The target was a MOSC domain-containing protein from Alphaproteobacteria.

Target sequence: MKPNRKKLDNAIPSILSAPKNDAQIEQLCYRPEFGERNFVDMLPVSVNGGVQGCRWSHSPWLKKKDGSGDPRIQVSILQKRVLDLVYVPGDDEIHPGDTFIVDMDLSHDNLPIGSVIQAGSALLRVSDHWNNACVKWKVRYGSDALDWVRKDENIKFRLRGVLCEIIKDGTIINGELLQKV

Starting minibinder sequence: MSVLKIILLYQDKIWEEFQQEMAAQGIELDLDDPEIKEKFKEFFRRKLEAHGKVYRPEDDEPADMIYEWARDNQ

All structures and effects on binding described here were computed, and none has been tested by experiment.

## Candidate 1: Q11E, K13W, W69Q

In the starting binder, Gln11 lay against the target's Lys136, Lys13 against its Phe34, and Trp69 against its Trp61 and Cys134. In predicted binding, the Q11E/K13W/W69Q variant underperformed the start, which remained the running best. The variant could not be placed reliably on the target. Losing the broad indole surface of Trp69 was a plausible cause, though either of the other substitutions could have contributed.

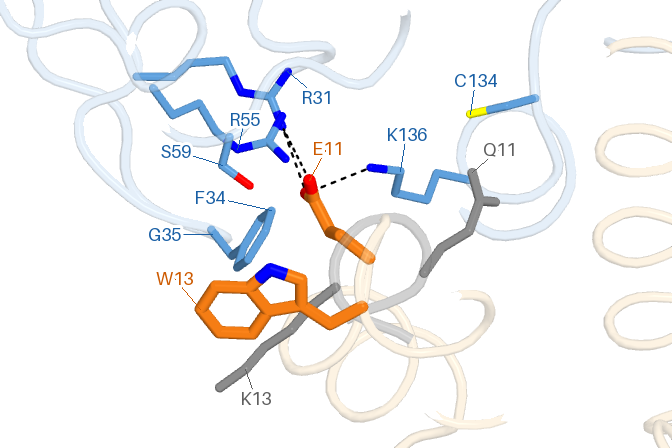
Q11E and K13W, with old side chains in gray, new ones in orange, and target residues including Phe34, Arg55 and Lys136 in blue. In every panel, a dashed line is a polar contact in that particular model; the text goes by what most predictions agree on, which may be fewer bonds.

## Candidate 2: L8M, D12E, K13R

The binder's Leu8 nestled among target residues Lys136, Val139 and Arg140. Its Asp12 formed salt bridges with the target's Arg55 and Lys136 and, like neighboring Lys13, touched target Phe34. Together, L8M, D12E and K13R were predicted to compromise affinity and were dropped. No dependable binding geometry emerged. Each substitution preserved charge or hydrophobicity, suggesting that side-chain length and shape mattered somewhere along this stretch of helix 1.

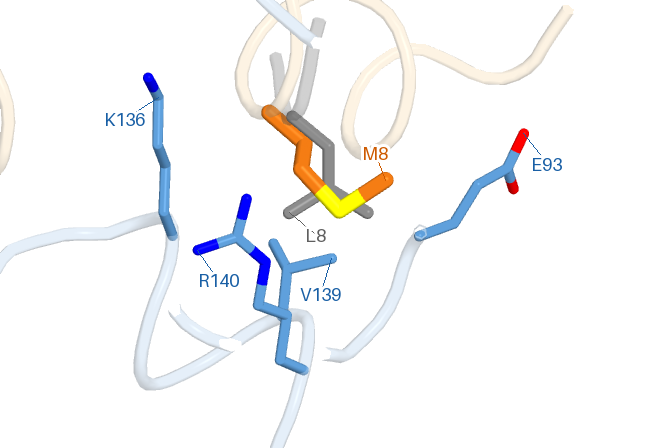
L8M beside target residues Glu93, Lys136, Val139 and Arg140.

## Candidate 3: I7L, Q11I

On the binder's helix 1, Ile7 contacted the target's Val135 and Gln11 its Lys136. Carrying I7L and Q11I, the design was expected to bind more weakly than the running best and was set aside. Its position on the target was uncertain, so the effect of shifting a methyl branch could not be distinguished from that of replacing a polar amide with hydrocarbon.

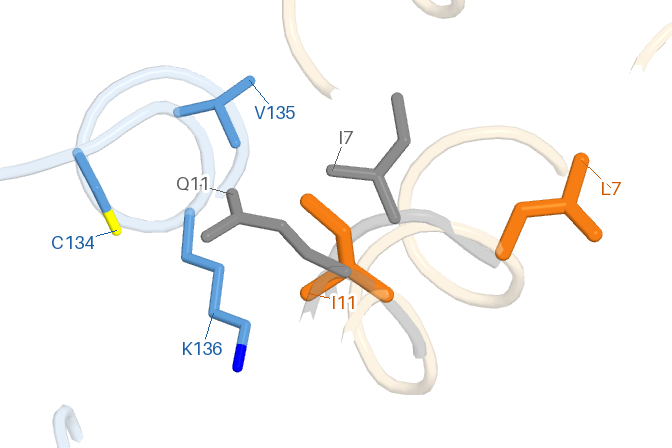
Q11I and I7L with target residues Cys134, Val135 and Lys136.

## Candidate 4: D12F, N73H

The binder's Asp12 paired with target Arg55 and Lys136, while Asn73, in its terminal loop, hydrogen-bonded to target His129 and Asn132. Modeled binding of the D12F/N73H variant fell short of the running best, and neither substitution was kept. The complex was too uncertain to interpret. Phenylalanine cannot form salt bridges, however, and histidine may not have reproduced the hydrogen bonds of the smaller amide.

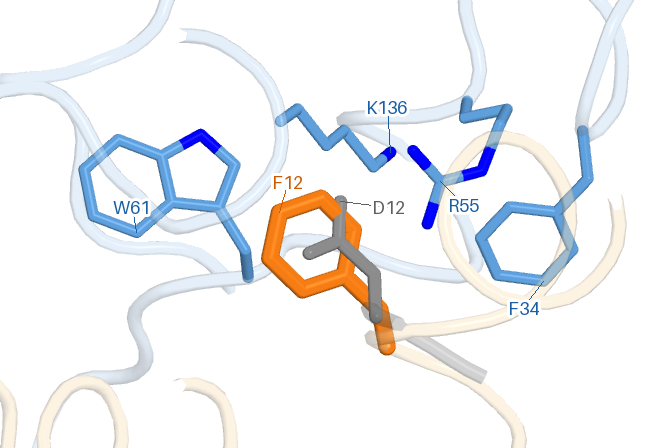
D12F among target residues Phe34, Arg55, Trp61 and Lys136.

## Candidate 5: Q11M, E16D

Binder Gln11 rested on the target's Lys136, and binder Glu16 formed a salt bridge with its Lys63. The Q11M and E16D substitutions left predicted affinity about the same and were not adopted. Met11 and Asp16 each preserved the earlier interaction, and binder Lys5 added packing against target Glu93. Methionine, unbranched near the backbone like glutamine, apparently lay along the lysine's hydrocarbon stem about as well.

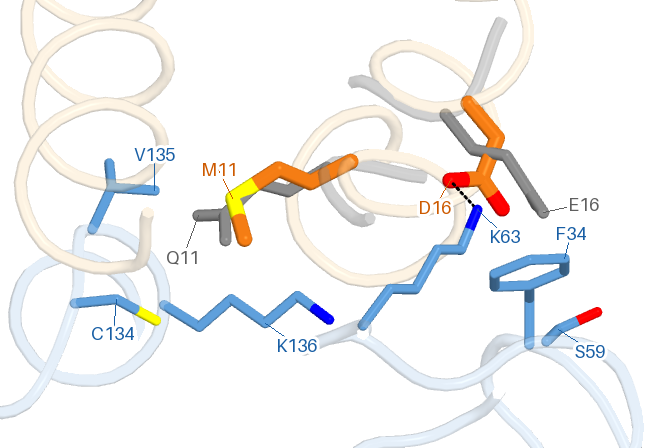
Q11M and E16D with target residues including Lys63 and Lys136.

## Candidate 6: P62Y

Pro62, in the binder's helix 3, only grazed the target's Val135. With P62Y, the design was expected to bind no differently from the running best, which stayed in place. The tyrosine made fuller contact with Val135, but that added nonpolar contact brought no evident advantage in this sequence.

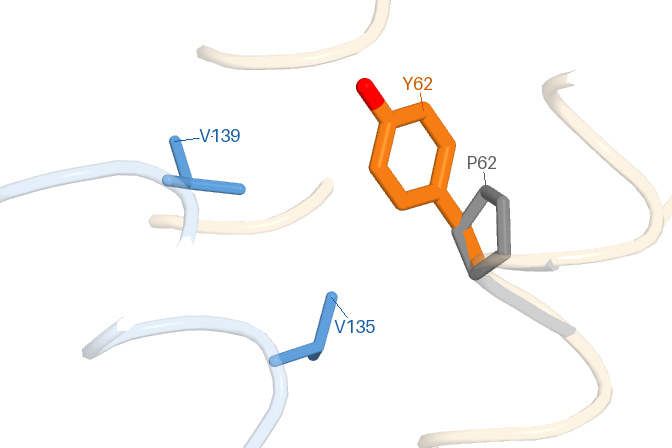
P62Y beside target residues Val135 and Val139.

## Candidate 7: K13R, D72A

The binder's Lys13 leaned on target Phe34, and its Asp72, in helix 3, hydrogen-bonded to target Asn132. The K13R/D72A variant trailed the running best in computed binding and was discarded. No trustworthy arrangement of the two proteins was obtained. Alanine's inability to make the side-chain hydrogen bond offered one explanation, and a poorer fit of arginine's bulkier tip another.

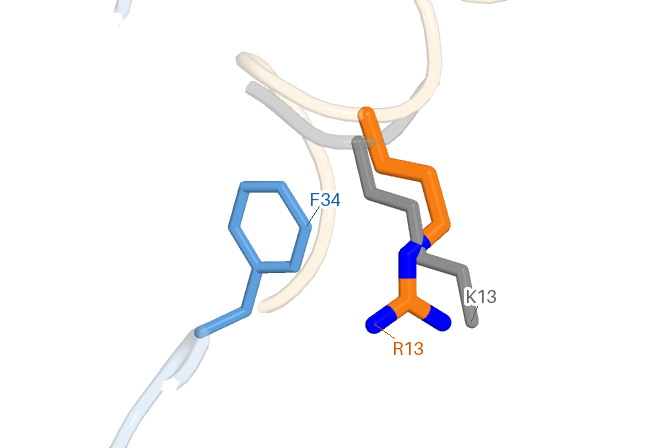
K13R next to the target's Phe34.

## Candidate 8: L4E, M65E

Two hydrophobic binder residues faced a target helix: Leu4 touched its Val139, and Met65 its Val135 and Lys138. The L4E and M65E substitutions boosted predicted affinity, and this candidate became the running best.

Glu4 still touched Val139, while Glu65 both lay along Lys138 and formed a salt bridge with it. Binder Trp69 gained a hydrogen bond to target Asn132, and binder Ile7 lost contact with Val135. Glutamate can pack through its methylene groups while presenting a charge, so the new ion pair was a likely contributor, although neither substitution was tried alone.

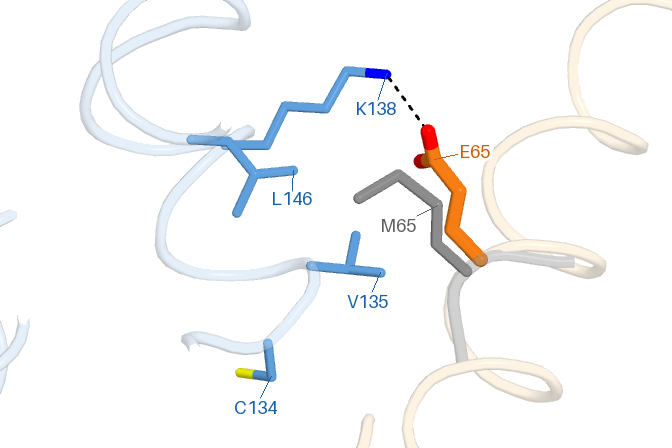
M65E with target residues Cys134, Val135, Lys138 and Leu146.

## Candidate 9: K5R, E16Q, E65D

Binder Lys5 and Glu65 formed salt bridges with target Glu93 and Lys138, respectively, while binder Glu16 now only skimmed target Phe34, Ser59 and Lys63. Carrying K5R, E16Q and E65D, the design was predicted to be a weaker binder than the running best and was not retained. Arg5 found no stable partner and Gln16 remained peripheral, whereas Asp65 kept its salt bridge and touched target Val135. The lost pairing with Glu93 was the most visible liability, though not a proven cause.

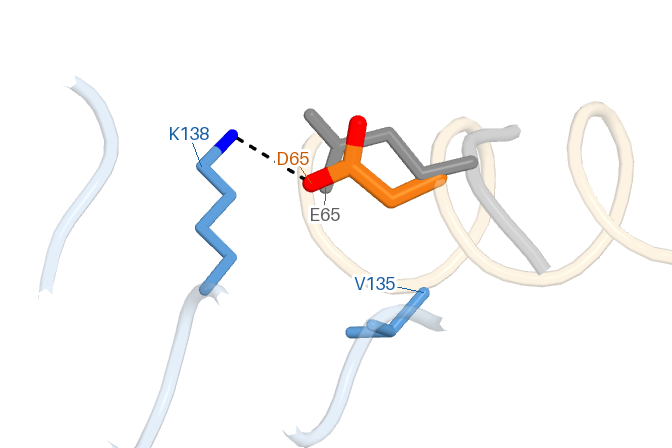
E65D beside target residues Val135 and Lys138.

## Candidate 10: D12Y, N73T

The binder's Asp12 still bridged target Arg55 and Lys136 beside Phe34. Its Asn73 touched target Trp61 and hydrogen-bonded to His129 and Asn132. The D12Y/N73T variant underperformed the running best in predicted binding by a wide margin and was dropped. It had no reliable placement on the target. As in candidate 4, an aromatic ring had replaced the acid while the asparagine was also lost, suggesting that at least one of these polar anchors was important.

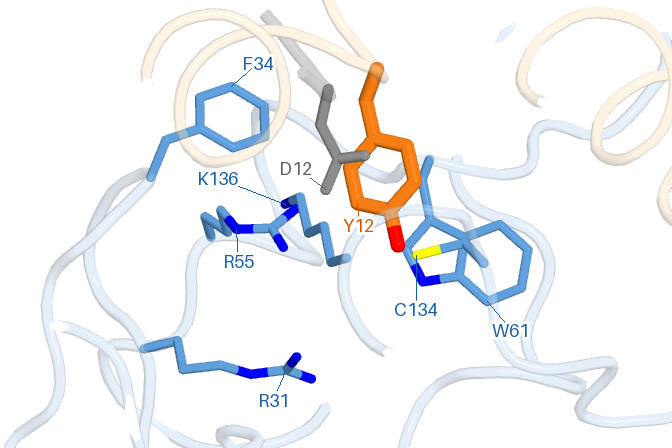
D12Y among target residues including Phe34, Arg55 and Lys136.

## Candidate 11: P62Y

In the binder now bearing Glu4 and Glu65, Pro62 had no persistent contact with the target. The P62Y substitution raised computed affinity and was carried forward. Tyr62 lay across the target's Val135 and Val139, and binder Glu16 settled against target Phe34. In candidate 6 the same ring had engaged only Val135. Covering both valines probably made the difference, illustrating how a substitution's value can depend on the surrounding sequence.

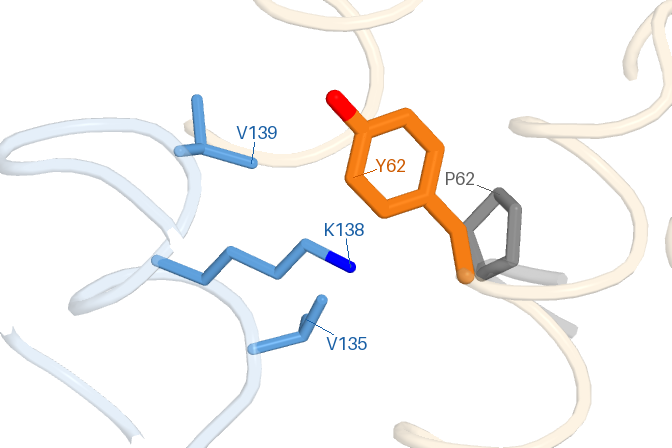
P62Y with target residues Val135, Lys138 and Val139.

## Candidate 12: D12E

Binder Asp12 touched the target's Phe34 and paired with both its Arg55 and Lys136. With D12E alone, the design was expected to bind less tightly than the running best, so aspartate stayed.

Glu12 kept Phe34 and Lys136 but lost Arg55. Elsewhere in the binder, Leu8 and Asp72 gained hydrogen bonds and Gln11 a packing contact, while Ile7 and Glu16 lost packing and Trp69 its hydrogen bond. The extra methylene seemed to shift the interface unfavorably in this background.

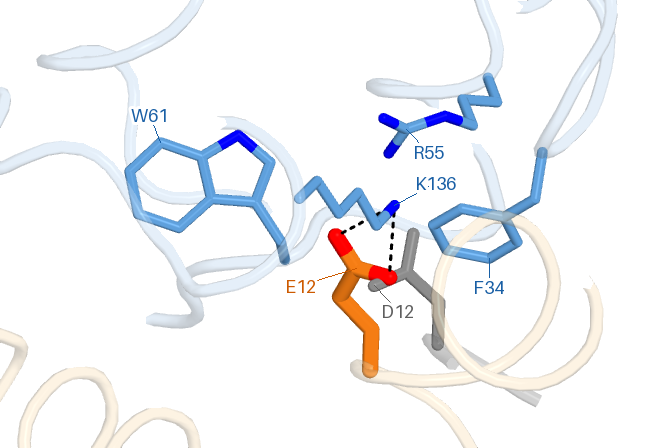
D12E among target residues Phe34, Arg55, Trp61 and Lys136.

## Candidate 13: E4Q, L8I

The binder's Glu4 touched target Val139, and its Leu8 contacted target Lys136, Val139 and Arg140. Modeled binding of the E4Q/L8I variant paralleled that of the running best, which was retained. Gln4 kept its contact, while Ile8 lost Lys136. Binder Leu9 gained packing and a backbone hydrogen bond with target Gly35, and binder Gln11 reached target Cys134, but the salt bridge from binder Glu61 to target Lys138 disappeared. Gains and losses may have canceled.

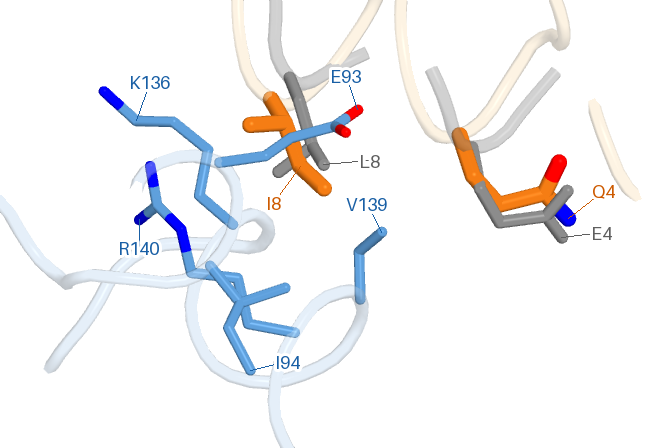
L8I and E4Q with target residues including Lys136, Val139 and Arg140.

## Candidate 14: I7L, R56K, A70F

Binder Ile7 rested on target Val139, while Arg56 in a binder loop and Ala70 in helix 3 had no lasting target contact. The I7L, R56K and A70F substitutions enhanced predicted affinity, and all three entered the running best.

Leu7 only brushed target Lys136 and Val139, Phe70 grazed target Trp61, and Lys56 remained unengaged. Binder Leu9 and Trp69 gained hydrogen bonds to the target backbone at Gly35 and Ala133, respectively, while binder Gln11, Glu16 and Glu61 lost interactions. The new side chains' own contacts did not explain the gain, which may have reflected a change in how the binder was seated.

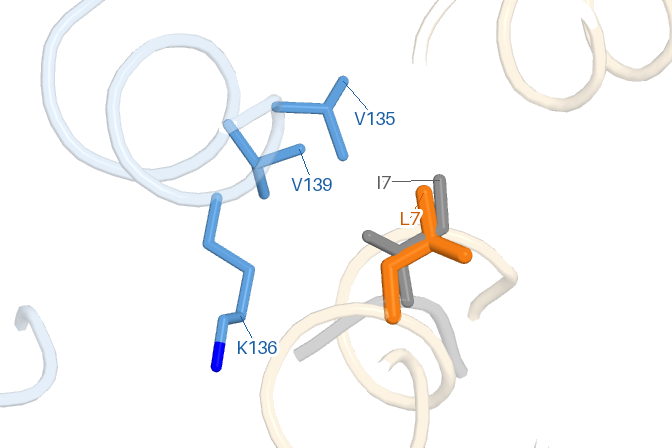
I7L beside target residues Val135, Lys136 and Val139.

## Candidate 15: L7F

The binder's Leu7 made only glancing contact with target Lys136 and Val139. Carrying L7F, the design was predicted to be a far weaker binder than the running best and was rejected. Phe7 did lie against Val139, but binder Tyr62 lost that same valine, and binder Leu9 lost its packing and hydrogen bond with target Gly35. The larger ring probably competed with Tyr62 for space and displaced helix 1.

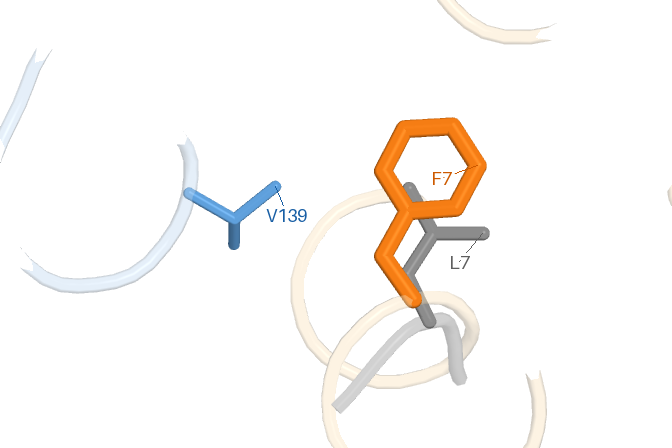
L7F next to the target's Val139.

## Candidate 16: L7I, D12E

Binder Leu7 sat at the fringe of target Lys136 and Val139, and binder Asp12 engaged target Phe34, Arg55 and Lys136. The L7I/D12E variant outperformed the running best in computed binding and replaced it.

The restored Ile7 met Val139, and Glu12 again kept Phe34 and Lys136 without Arg55. Salt bridges formed from binder Lys5 and Glu61 to target Glu93 and Lys138, respectively, and the backbone of binder Leu8 hydrogen-bonded to Lys136. The hydrogen bonds to target Gly35 and Ala133 were lost. Since D12E alone had been unfavorable in candidate 12, either isoleucine outweighed its cost or the altered background suited the longer acid.

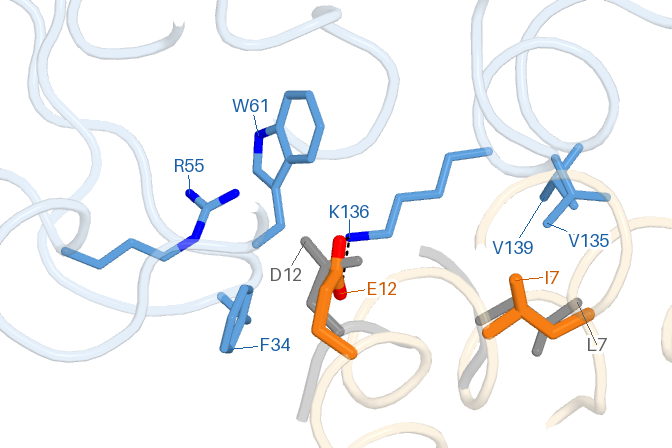
D12E and L7I with target residues including Phe34, Arg55, Lys136 and Val139.

## Candidate 17: I7L, Q11M, Y67L

The binder's Ile7 contacted target Val139 and its Gln11 target Lys136, while Tyr67 in helix 3 had no regular target partner. The I7L, Q11M and Y67L substitutions severely compromised predicted affinity and were not kept. Leu7 made only marginal contact, Met11 touched target Cys134 and Lys136, and Leu67 stayed unengaged, but neighboring binder Ile66 lost target Val135. I7L and Q11M had each been tolerated in another combination, so removing Tyr67 may have unsettled helix 3, although no candidate isolated that change.

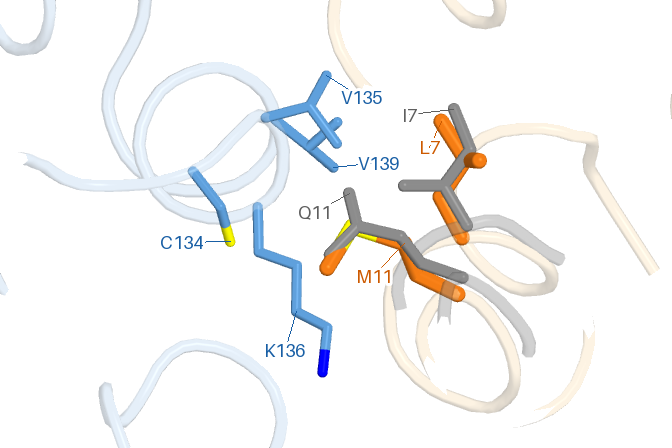
Q11M and I7L with target residues Cys134, Val135, Lys136 and Val139.

## The overall best

Candidate 16 ranked highest, with predicted binding far better than that of the start. It carried L4E, D12E, R56K, P62Y, M65E and A70F, with position 7 returned to isoleucine.

Final sequence: MSVEKIILLYQEKIWEEFQQEMAAQGIELDLDDPEIKEKFKEFFRRKLEAHGKVYKPEDDEYADEIYEWFRDNQ

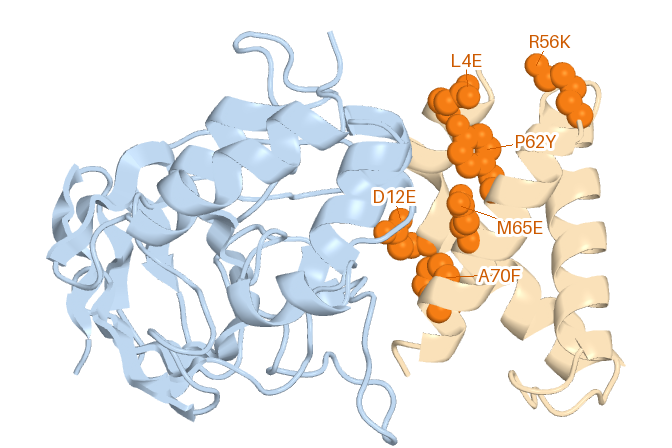
The final complex, with the target in pale blue, the binder in pale orange, and side chains differing from the start as orange spheres.

## What the target favored

The predictions favored nonpolar cover for the target's Val135 and Val139, supplied by aliphatic side chains at binder positions 7, 8 and 66 and tyrosine at 62. Complementary charges surrounded this patch: binder Lys5 faced target Glu93, acids at 61 and 65 faced target Lys138, and an acid at 12 faced target Lys136, with aspartate or glutamate serving according to context. Binder Gln11 lay along that same lysine. At the other end of the interface, binder Trp69 and Asn73 provided an aromatic surface and hydrogen bonds for the target's loop residues Trp61, His129, Asn132 and Cys134.

The clearest single change to avoid was phenylalanine at binder position 7. The predictions also disfavored combinations that put an aromatic ring at 12 while replacing Asn73, or that replaced the binder's Lys5, Lys13, Tyr67, Trp69 or Asp72, although individual responsibility remained unresolved. Overall, they favored a closely fitted hydrophobic center bordered by paired charges, with bulk added only where it did not displace a neighbor.